Biochemist: How does an antibody grip a surface crowded with carboxylates, which are costly to strip of water, and only scattered hydrophobic side chains? That is the problem at this site on Methanopyrus kandleri phosphoribosyl-ATP pyrophosphatase.

The target is: MGDPEVLLEVYEVIRNRIEERPEGSYVAELTEDDDTKPAINKICEKIIEESGELILAAKDGDREGVVYESTDLIFHVLVLLAYLGIEIGEVFDEFERRRK

The starting Fv is: VH: QVQLVQSGAEVKKPGASVKVSCKASGYTFTYYRLNWVRQATGQGLEWMGWMIPMIGKTGYAQKFQGRVTMTRNTSISTAYMELSSLRSEDTAVYYCARRPIPIPIKNPNGGEVWGQGTTVTVSS VL: QSVLTQPPSVSAAPGQKVTISCSGSSSNIGGYAVYWYQQLPGTAPKLLIYSNNKRPSGIPDRFSGSKSGTSATLGITGLQTGDEADYYCGTADDSQPNYRVFGGGTKLTVL

Modelled complex:
Amino acid sequence: MGDPEVLLEVYEVIRNRIEERPEGSYVAELTEDDDTKPAINKICEKIIEESGELILAAKDGDREGVVYESTDLIFHVLVLLAYLGIEIGEVFDEFERRRK
Amino acid sequence: QVQLVQSGAEVKKPGASVKVSCKASGYTFTYYRLNWVRQATGQGLEWMGWMIPMIGKTGYAQKFQGRVTMTRNTSISTAYMELSSLRSEDTAVYYCARRPIPIPIKNPNGGEVWGQGTTVTVSS
Amino acid sequence: QSVLTQPPSVSAAPGQKVTISCSGSSSNIGGYAVYWYQQLPGTAPKLLIYSNNKRPSGIPDRFSGSKSGTSATLGITGLQTGDEADYYCGTADDSQPNYRVFGGGTKLTVL
């Protein structure tokens, strides 16, 4: 059985990186404005990039690539949620609402 | 209003245990990690650990590993911190806090909230 | 002894400026964001500064923060009698996963 707790744990790690901003952290850098781009634009561009990579892997029939790029896409969606102060539980509740 | 309301002051003898409660209201309890911090008289703040209410997962500062247990009851939106084998140096005010360090926040109900504190006195 | 070092007290007159220092090491301030808390007498701490120099909503711009190397500074201008409080710096520390450390606190007295 897949362990849904791992997704929550990854979200919590992302939140910690944004809060603590460890030196050299990818998440801390991605969620900080730089000279030419607000953090929100950087995060959204990663989501588009990873979506494109996922599409290419799918069209190539690359099973390992689909798993890898799906993970990267989901990761960056979690970064977006944490950056905006949206708790992952809000997303879980939305899925539950749609399931009835 | 978003609140964390803690249980009342306690007086304990060395070697006993104390369990402090922290009841959340005005927000969805399971959405947010809770932290426990203490402050001895005339001393600084001391981080004890965190607990994720949705799944009950915890992380404890090494100093308290083996003596602290953080739990919750989601049906009544209440978190608990239990500290065992009490010593006089455990005399402190104990706080629960929801995400005491904010990130960029567009949701005003998602910000920092502290309980009022619970004084625990350990004396013989 | 606190992992982060702050002066025990500072004082200044209303309207004046004060700074509060916080000294640490490469394992904490040098590698992680610094936070500042205000604790008014008899109350829980309140966040003043996060991410070294950012203010939460509702904190006036007369509170400022900065960080250089392994040290951080809280600046308070236009002092008011209501600023009389204890002030704490805090940050993460490499000695344990998810470990946080605080300064011993600085008591600000407004004359």
């Amino acid at each position: 059985m897949g362990d849904p707790e791992v997704l929550l744990e990854v979200y919590e790690v992302i939140r910690n990186r944004i809060e603590e901003r460890p030196e050299g952290s990818y998440v801390a850098e991605l969620t900080e404005d730089d000279d030419t781009k607000p953090a929100i634009n950087k995060i959204c561009e990663k989501i588009i990039e990873e979506s494109g990579e996922l599409i290419l892997a799918a069209k190539d029939g690359d099973r390992e690539g689909v798993v890898y790029e799906s993970t990267d896409l989901i990761f960056h969606v979690l970064v977006l949620l944490a950056y905006l102060g949206i708790e992952i539980g809000e997303v879980f509740d939305e899925f539950e609402r749609r399931r009835k | 209003q978003v609140q964390l309301v803690q249980s009342g002051a306690e007086v304990k003898k060395p070697g006993a245990s104390v369990k402090v409660s922290c009841k959340a209201s005005g927000y969805t309890f399971t959405y947010y990690r809770l932290n426990w911090v203490r402050q001895a008289t005339g001393q600084g703040l001391e981080w004890m650990g965190w607990m994720i209410p949705m799944i009950g997962k915890t992380g404890y500062a090494q100093k308290f590993q083996g003596r602290v247990t953080m739990t919750r009851n989601t049906s009544i939106s209440t978190a608990y911190m239990e500290l065992s084998s009490l010593r006089s140096e455990d005399t402190a005010v104990y706080y629960c806090a929801r995400r005491p360090i904010p990130i960029p926040i567009k949701n005003p109900n998602g910000g920092e909230v502290w309980g009022q504190g619970t004084t625990v006195t350990v004396s013989s | 002894q606190s992992v982060l070092t702050q002066p025990p007290s500072v004082s200044a007159a209303p309207g004046q400026k004060v700074t509060i220092s916080c000294s640490g090491s490469s394992s904490n301030i040098g590698g992680y964001a610094v936070y500042w808390y205000q604790q008014l007498p008899g109350t829980a701490p309140k966040l003043l500064i996060y991410s070294n120099n950012k203010r939460p909503s509702g904190i006036p711009d007369r509170f400022s923060g900065s960080k250089s190397g392994t040290s951080a500074t809280l600046g308070i201008t236009g002092l008011q009698t209501g600023d009389e409080a204890d002030y704490y710096c805090g940050t993460a520390d490499d000695s344990q996963p998810n470990y946080r450390v605080f300064g011993g606190g600085t008591k600000l007295t407004v004359l």

Structural biologist: Every structure and binding outcome here is computed by a predictive model, not measured. H: and L: mark the antibody's heavy and light chains, target residues have no prefix, and numbering is sequential along each chain. Each mutant builds on the best design so far, the incumbent.

Biochemist: Take Y to D at position H:31 and Y to H at L:35. H:Y31 lies against E87, G89, E90 and D93, hydrogen-bonding to D93; L:Y35 has no steady contact. Is binding preserved?

Structural biologist: No, predicted binding is greatly reduced, and no reliable pose emerges. Replacing a ring with a carboxylate among acids is the likely cause, though neither mutation is isolated.

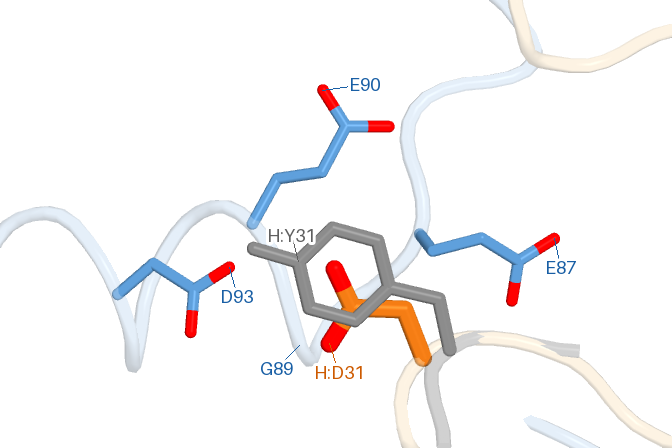
Y to D at H:31 near E87, G89, E90 and D93, with the old side chain gray, the new orange and target residues blue. Here and below, any dashes link polar atoms that lie close in one sampled model; only those that persist from model to model count as bonds in the text.

Biochemist: Would ordering Y to K at H:32 with K to R at H:106 give me a better binder? The tyrosine contacts E87; the old lysine grazes L84.

Structural biologist: No, a predicted equivalent. H:K32 forms a salt bridge with E87, perhaps offset by repulsion from R15. H:R106 still only grazes L84.

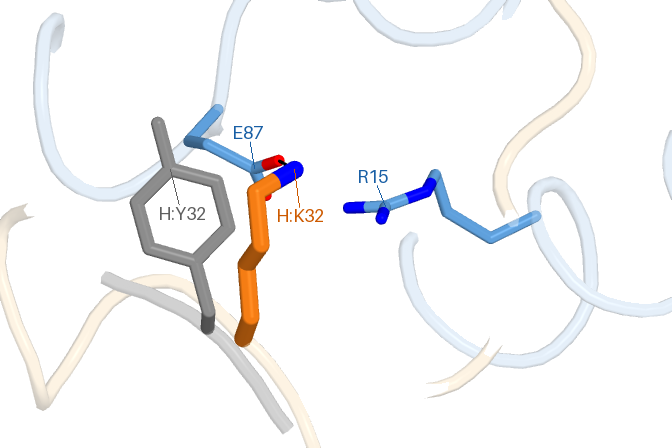
Y to K at H:32, with R15 and E87.

Biochemist: Would you expect R to K at H:33 and I to N at H:101 to help? The arginine pairs with E12 and E19 and hydrogen-bonds to N16; the isoleucine brushes E19.

Structural biologist: Yes, they should help, and this becomes the incumbent. H:K33 hardly reaches E12 and N16, while H:N101 hydrogen-bonds to the G85 backbone. Several salt bridges disappear, suggesting that exposed charge pairs can be dispensable.

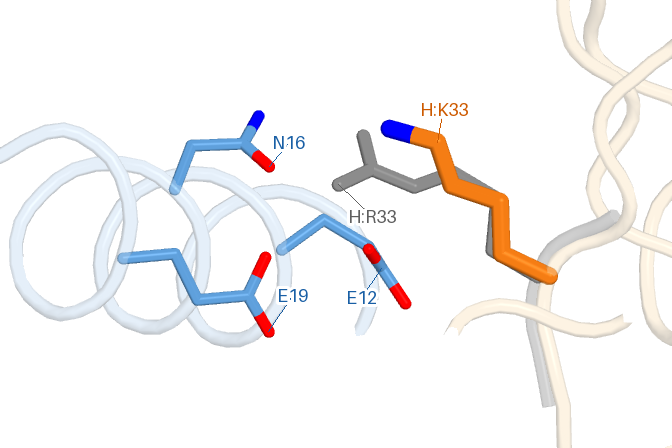
R to K at H:33, with E12, N16 and E19.

Biochemist: How would Y to F at H:32 and G to K at L:31 change the interaction? The tyrosine rests on E87; the glycine shares a backbone hydrogen bond with E23.

Structural biologist: They are predicted to weaken it slightly. Both contacts survive, so the cause is unclear, although H:N101 loses its bond to G85.

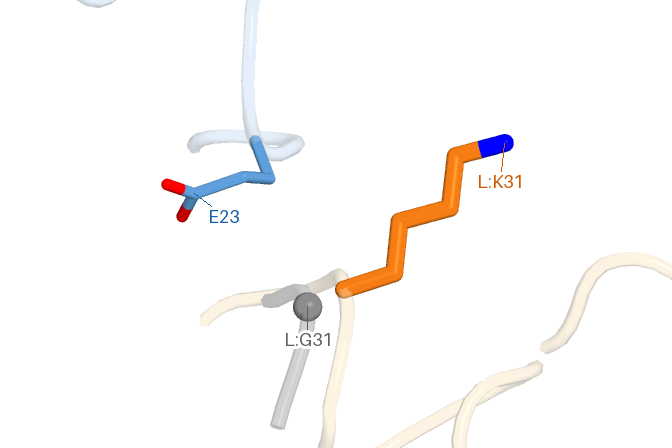
G to K at L:31, with E23.

Biochemist: Say whether N to L at H:107 with Y to I at L:32 hurts or helps. The asparagine skims G85; the tyrosine covers E20 and P22.

Structural biologist: It hurts predicted binding. H:L107 finds no stable partner, and L:I32 keeps E20 but loses P22. Aromatic rings stack well on proline, which may explain the loss.

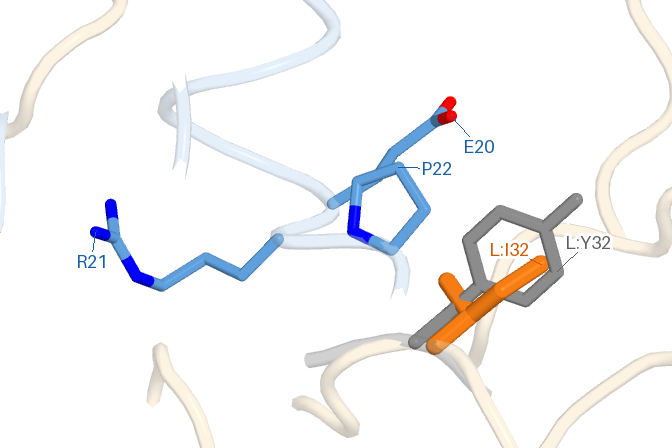
Y to I at L:32, with E20, R21 and P22.

Biochemist: Is I to N at H:103 with K to Y at H:106 better, worse or the same? The isoleucine leans on Y83; the lysine now lacks a steady contact.

Structural biologist: Better, by prediction, so both carry forward. H:N103 only brushes Y83, but H:Y106 settles against Y83 and L84, plausibly covering that hydrophobic patch better than lysine can.

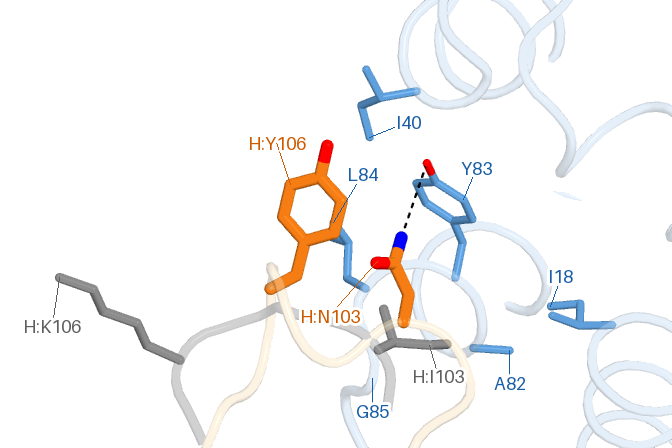
I to N at H:103 and K to Y at H:106, around Y83, L84 and G85.

Biochemist: Is binding preserved with I to L at H:52 and G to K at L:31? The originals contact E12 and the E23 backbone, respectively.

Structural biologist: Yes, essentially preserved in the model, and the incumbent stays. Both contacts persist, probably because leucine matches isoleucine's size and a backbone bond needs no particular side chain.

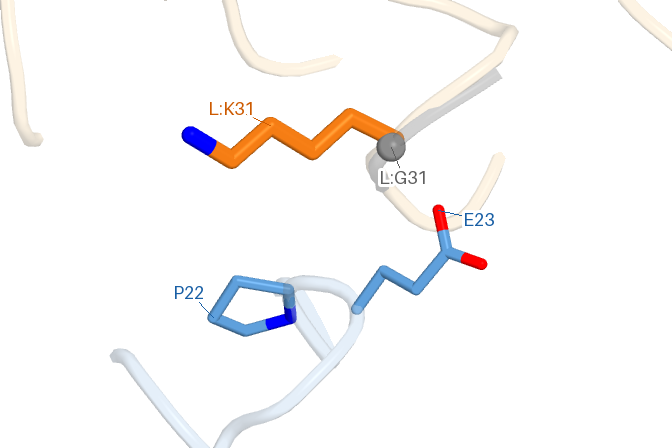
G to K at L:31, with P22 and E23.

Biochemist: Would ordering Y to V at H:106 with N to H at L:98 improve my binder? The tyrosine touches Y83 and L84; the asparagine hydrogen-bonds to N16 and, through its backbone, E20.

Structural biologist: No, expect an equivalent one. H:V106 contacts L84 and I86, and L:H98 adds a bond to E20. Salt bridges lost elsewhere may cancel any gain.

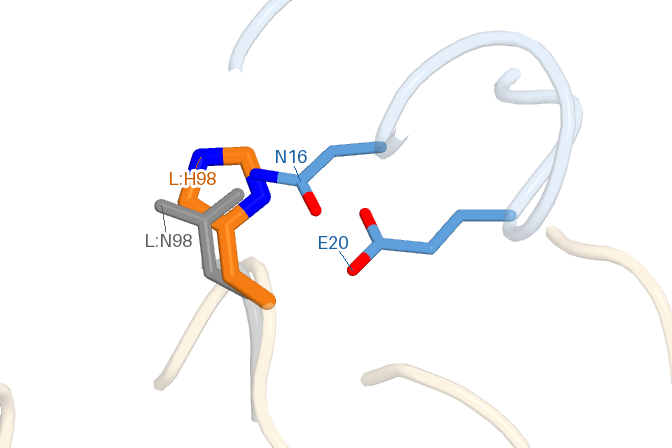
N to H at L:98, with N16 and E20.

Biochemist: On this incumbent, would you expect Y to F at H:32 and G to K at L:31 to help? The originals still meet E87 and E23.

Structural biologist: No, modelled engagement seems unaffected. Both contacts remain, suggesting that the H:Y32 hydroxyl contributes little here.

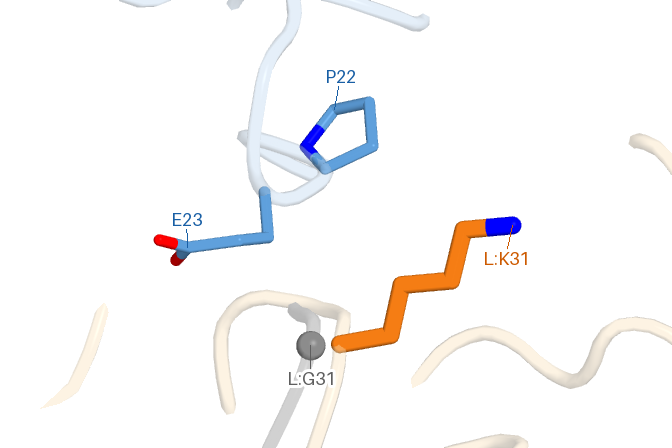
G to K at L:31, beside P22 and E23.

Biochemist: How would R to H at H:99 and S to D at L:51 change things? The arginine bridges E12 and E19 while lying against R15; the serine scarcely reaches I18 and R21.

Structural biologist: They would weaken the computed interaction. L:D51 pairs with R21, but H:H99 trades both salt bridges for a hydrogen bond to E19. Histidine may be too short and too weakly charged to serve both acids.

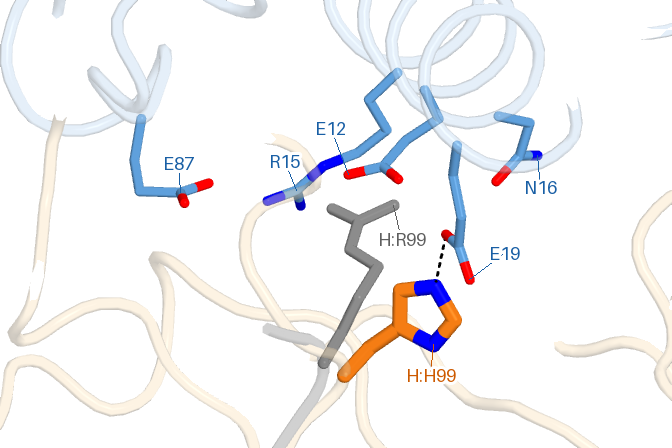
R to H at H:99, with E12, R15, N16, E19 and E87.

Biochemist: Does Y to K at H:31 with N to S at H:107 hurt or help? The tyrosine spans E87, G89, E90 and D93; the asparagine now bonds to the G85 backbone.

Structural biologist: It hurts predicted binding badly, leaving no trustworthy pose. Mutants with either charge at H:31 fare similarly, so the tyrosine's shape probably matters, though each carries a second mutation.

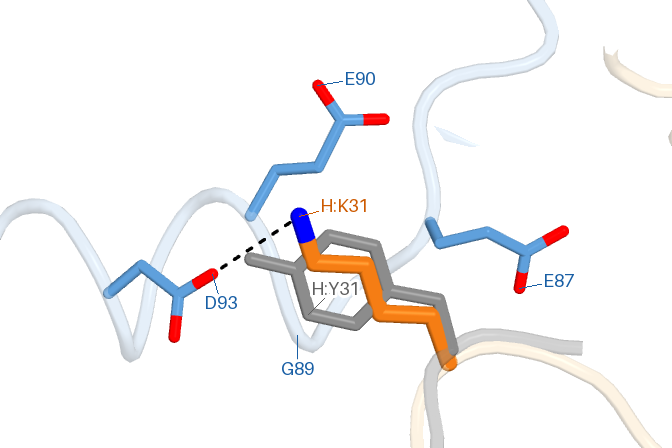
Y to K at H:31, with E87, G89, E90 and D93.

Biochemist: Is N to D at H:101 with Y to R at L:99 better, worse or the same? The asparagine sits on G85; the tyrosine grazes E20.

Structural biologist: Worse, by prediction. L:R99 makes no lasting contact, and H:D101 lies near E87, which presumably repels it. H:M54 also loses F92, and H:I55 loses L8.

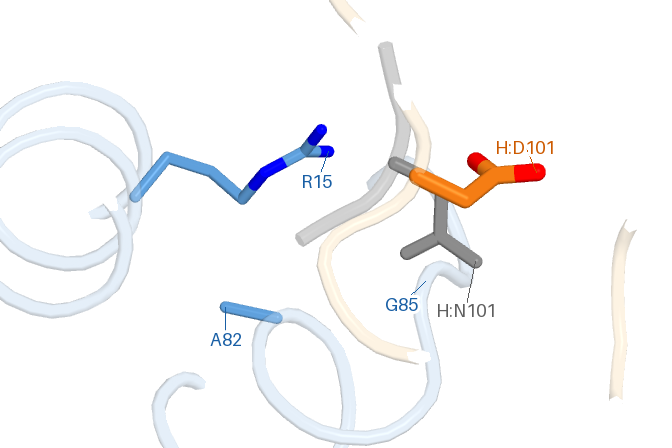
N to D at H:101, with R15, A82 and G85.

Biochemist: Is binding preserved with Y to L at H:106 and G to K at L:31? The tyrosine contacts Y83 and L84, the glycine E23.

Structural biologist: Preserved and improved in the prediction, giving a new incumbent. H:L106 nestles against L84 and I86 and makes a backbone hydrogen bond with L84. L:K31 merely keeps the E23 bond, so leucine's fit is the likelier, though unproven, explanation.

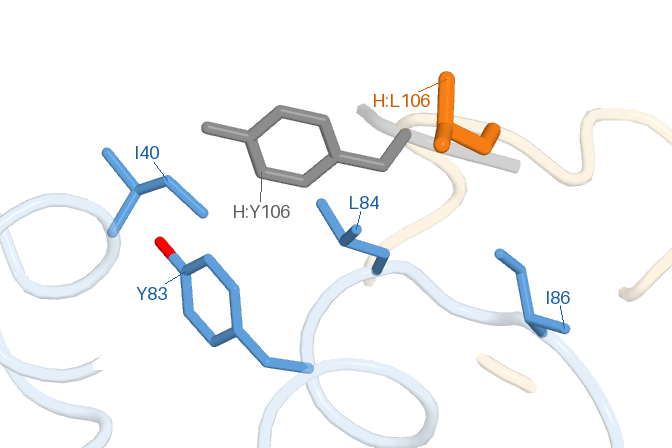
Y to L at H:106, with I40, Y83, L84 and I86.

Biochemist: Would ordering Y to F at H:32 with I to T at H:105 give me a better binder? The tyrosine touches E87, the isoleucine Y83 and L84.

Structural biologist: No, a worse one is predicted. H:F32 keeps E87, but H:T105 disengages, and H:L106 and H:N107 lose their bonds to the target backbone. Since phenylalanine is tolerated in an earlier mutant, I suspect the smaller, polar threonine.

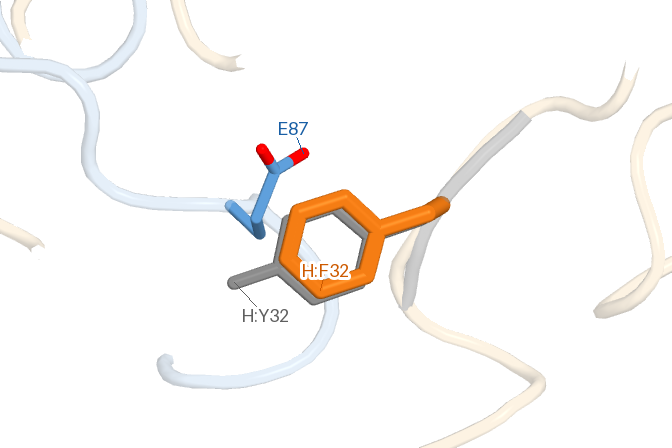
Y to F at H:32, with E87.

Biochemist: Which design is best overall?

Structural biologist: The one carrying H:K33, H:N101, H:N103, H:L106 and L:K31. It is predicted to bind far better than the start, with moderate confidence in the interface.

Its sequence is: VH: QVQLVQSGAEVKKPGASVKVSCKASGYTFTYYKLNWVRQATGQGLEWMGWMIPMIGKTGYAQKFQGRVTMTRNTSISTAYMELSSLRSEDTAVYYCARRPNPNPILNPNGGEVWGQGTTVTVSS VL: QSVLTQPPSVSAAPGQKVTISCSGSSSNIGKYAVYWYQQLPGTAPKLLIYSNNKRPSGIPDRFSGSKSGTSATLGITGLQTGDEADYYCGTADDSQPNYRVFGGGTKLTVL

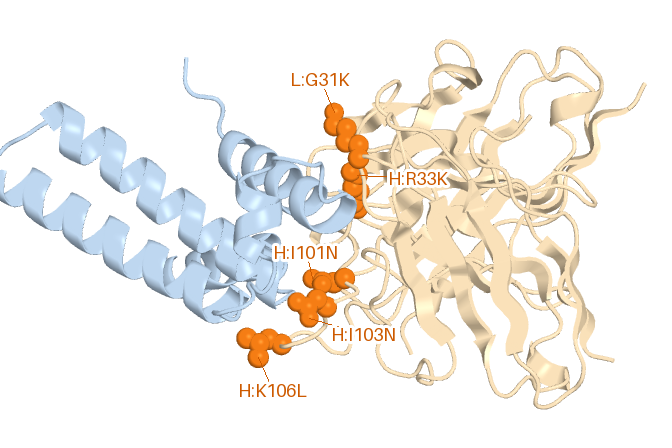
The final complex, target pale blue and binder pale orange, with side chains that differ from the start as orange spheres.

Biochemist: So what does this target want?

Structural biologist: The predictions favor tyrosine at H:31 against E87, G89, E90 and D93, tyrosine at L:32 over E20 and P22, and arginine at H:99 between E12 and E19. They favor hydrophobic H:I105 and H:L106 around L84, with neutral asparagines nearby at Y83 and G85. H:M54 and H:I55 cover L8, but go untested.

Paired mutations make these assignments tentative. Still, the predictions argue against charge at H:31, acid at H:101 and a small polar residue at H:105. Acidic as this site is, close packing and backbone hydrogen bonds appear more useful than extra positive charge.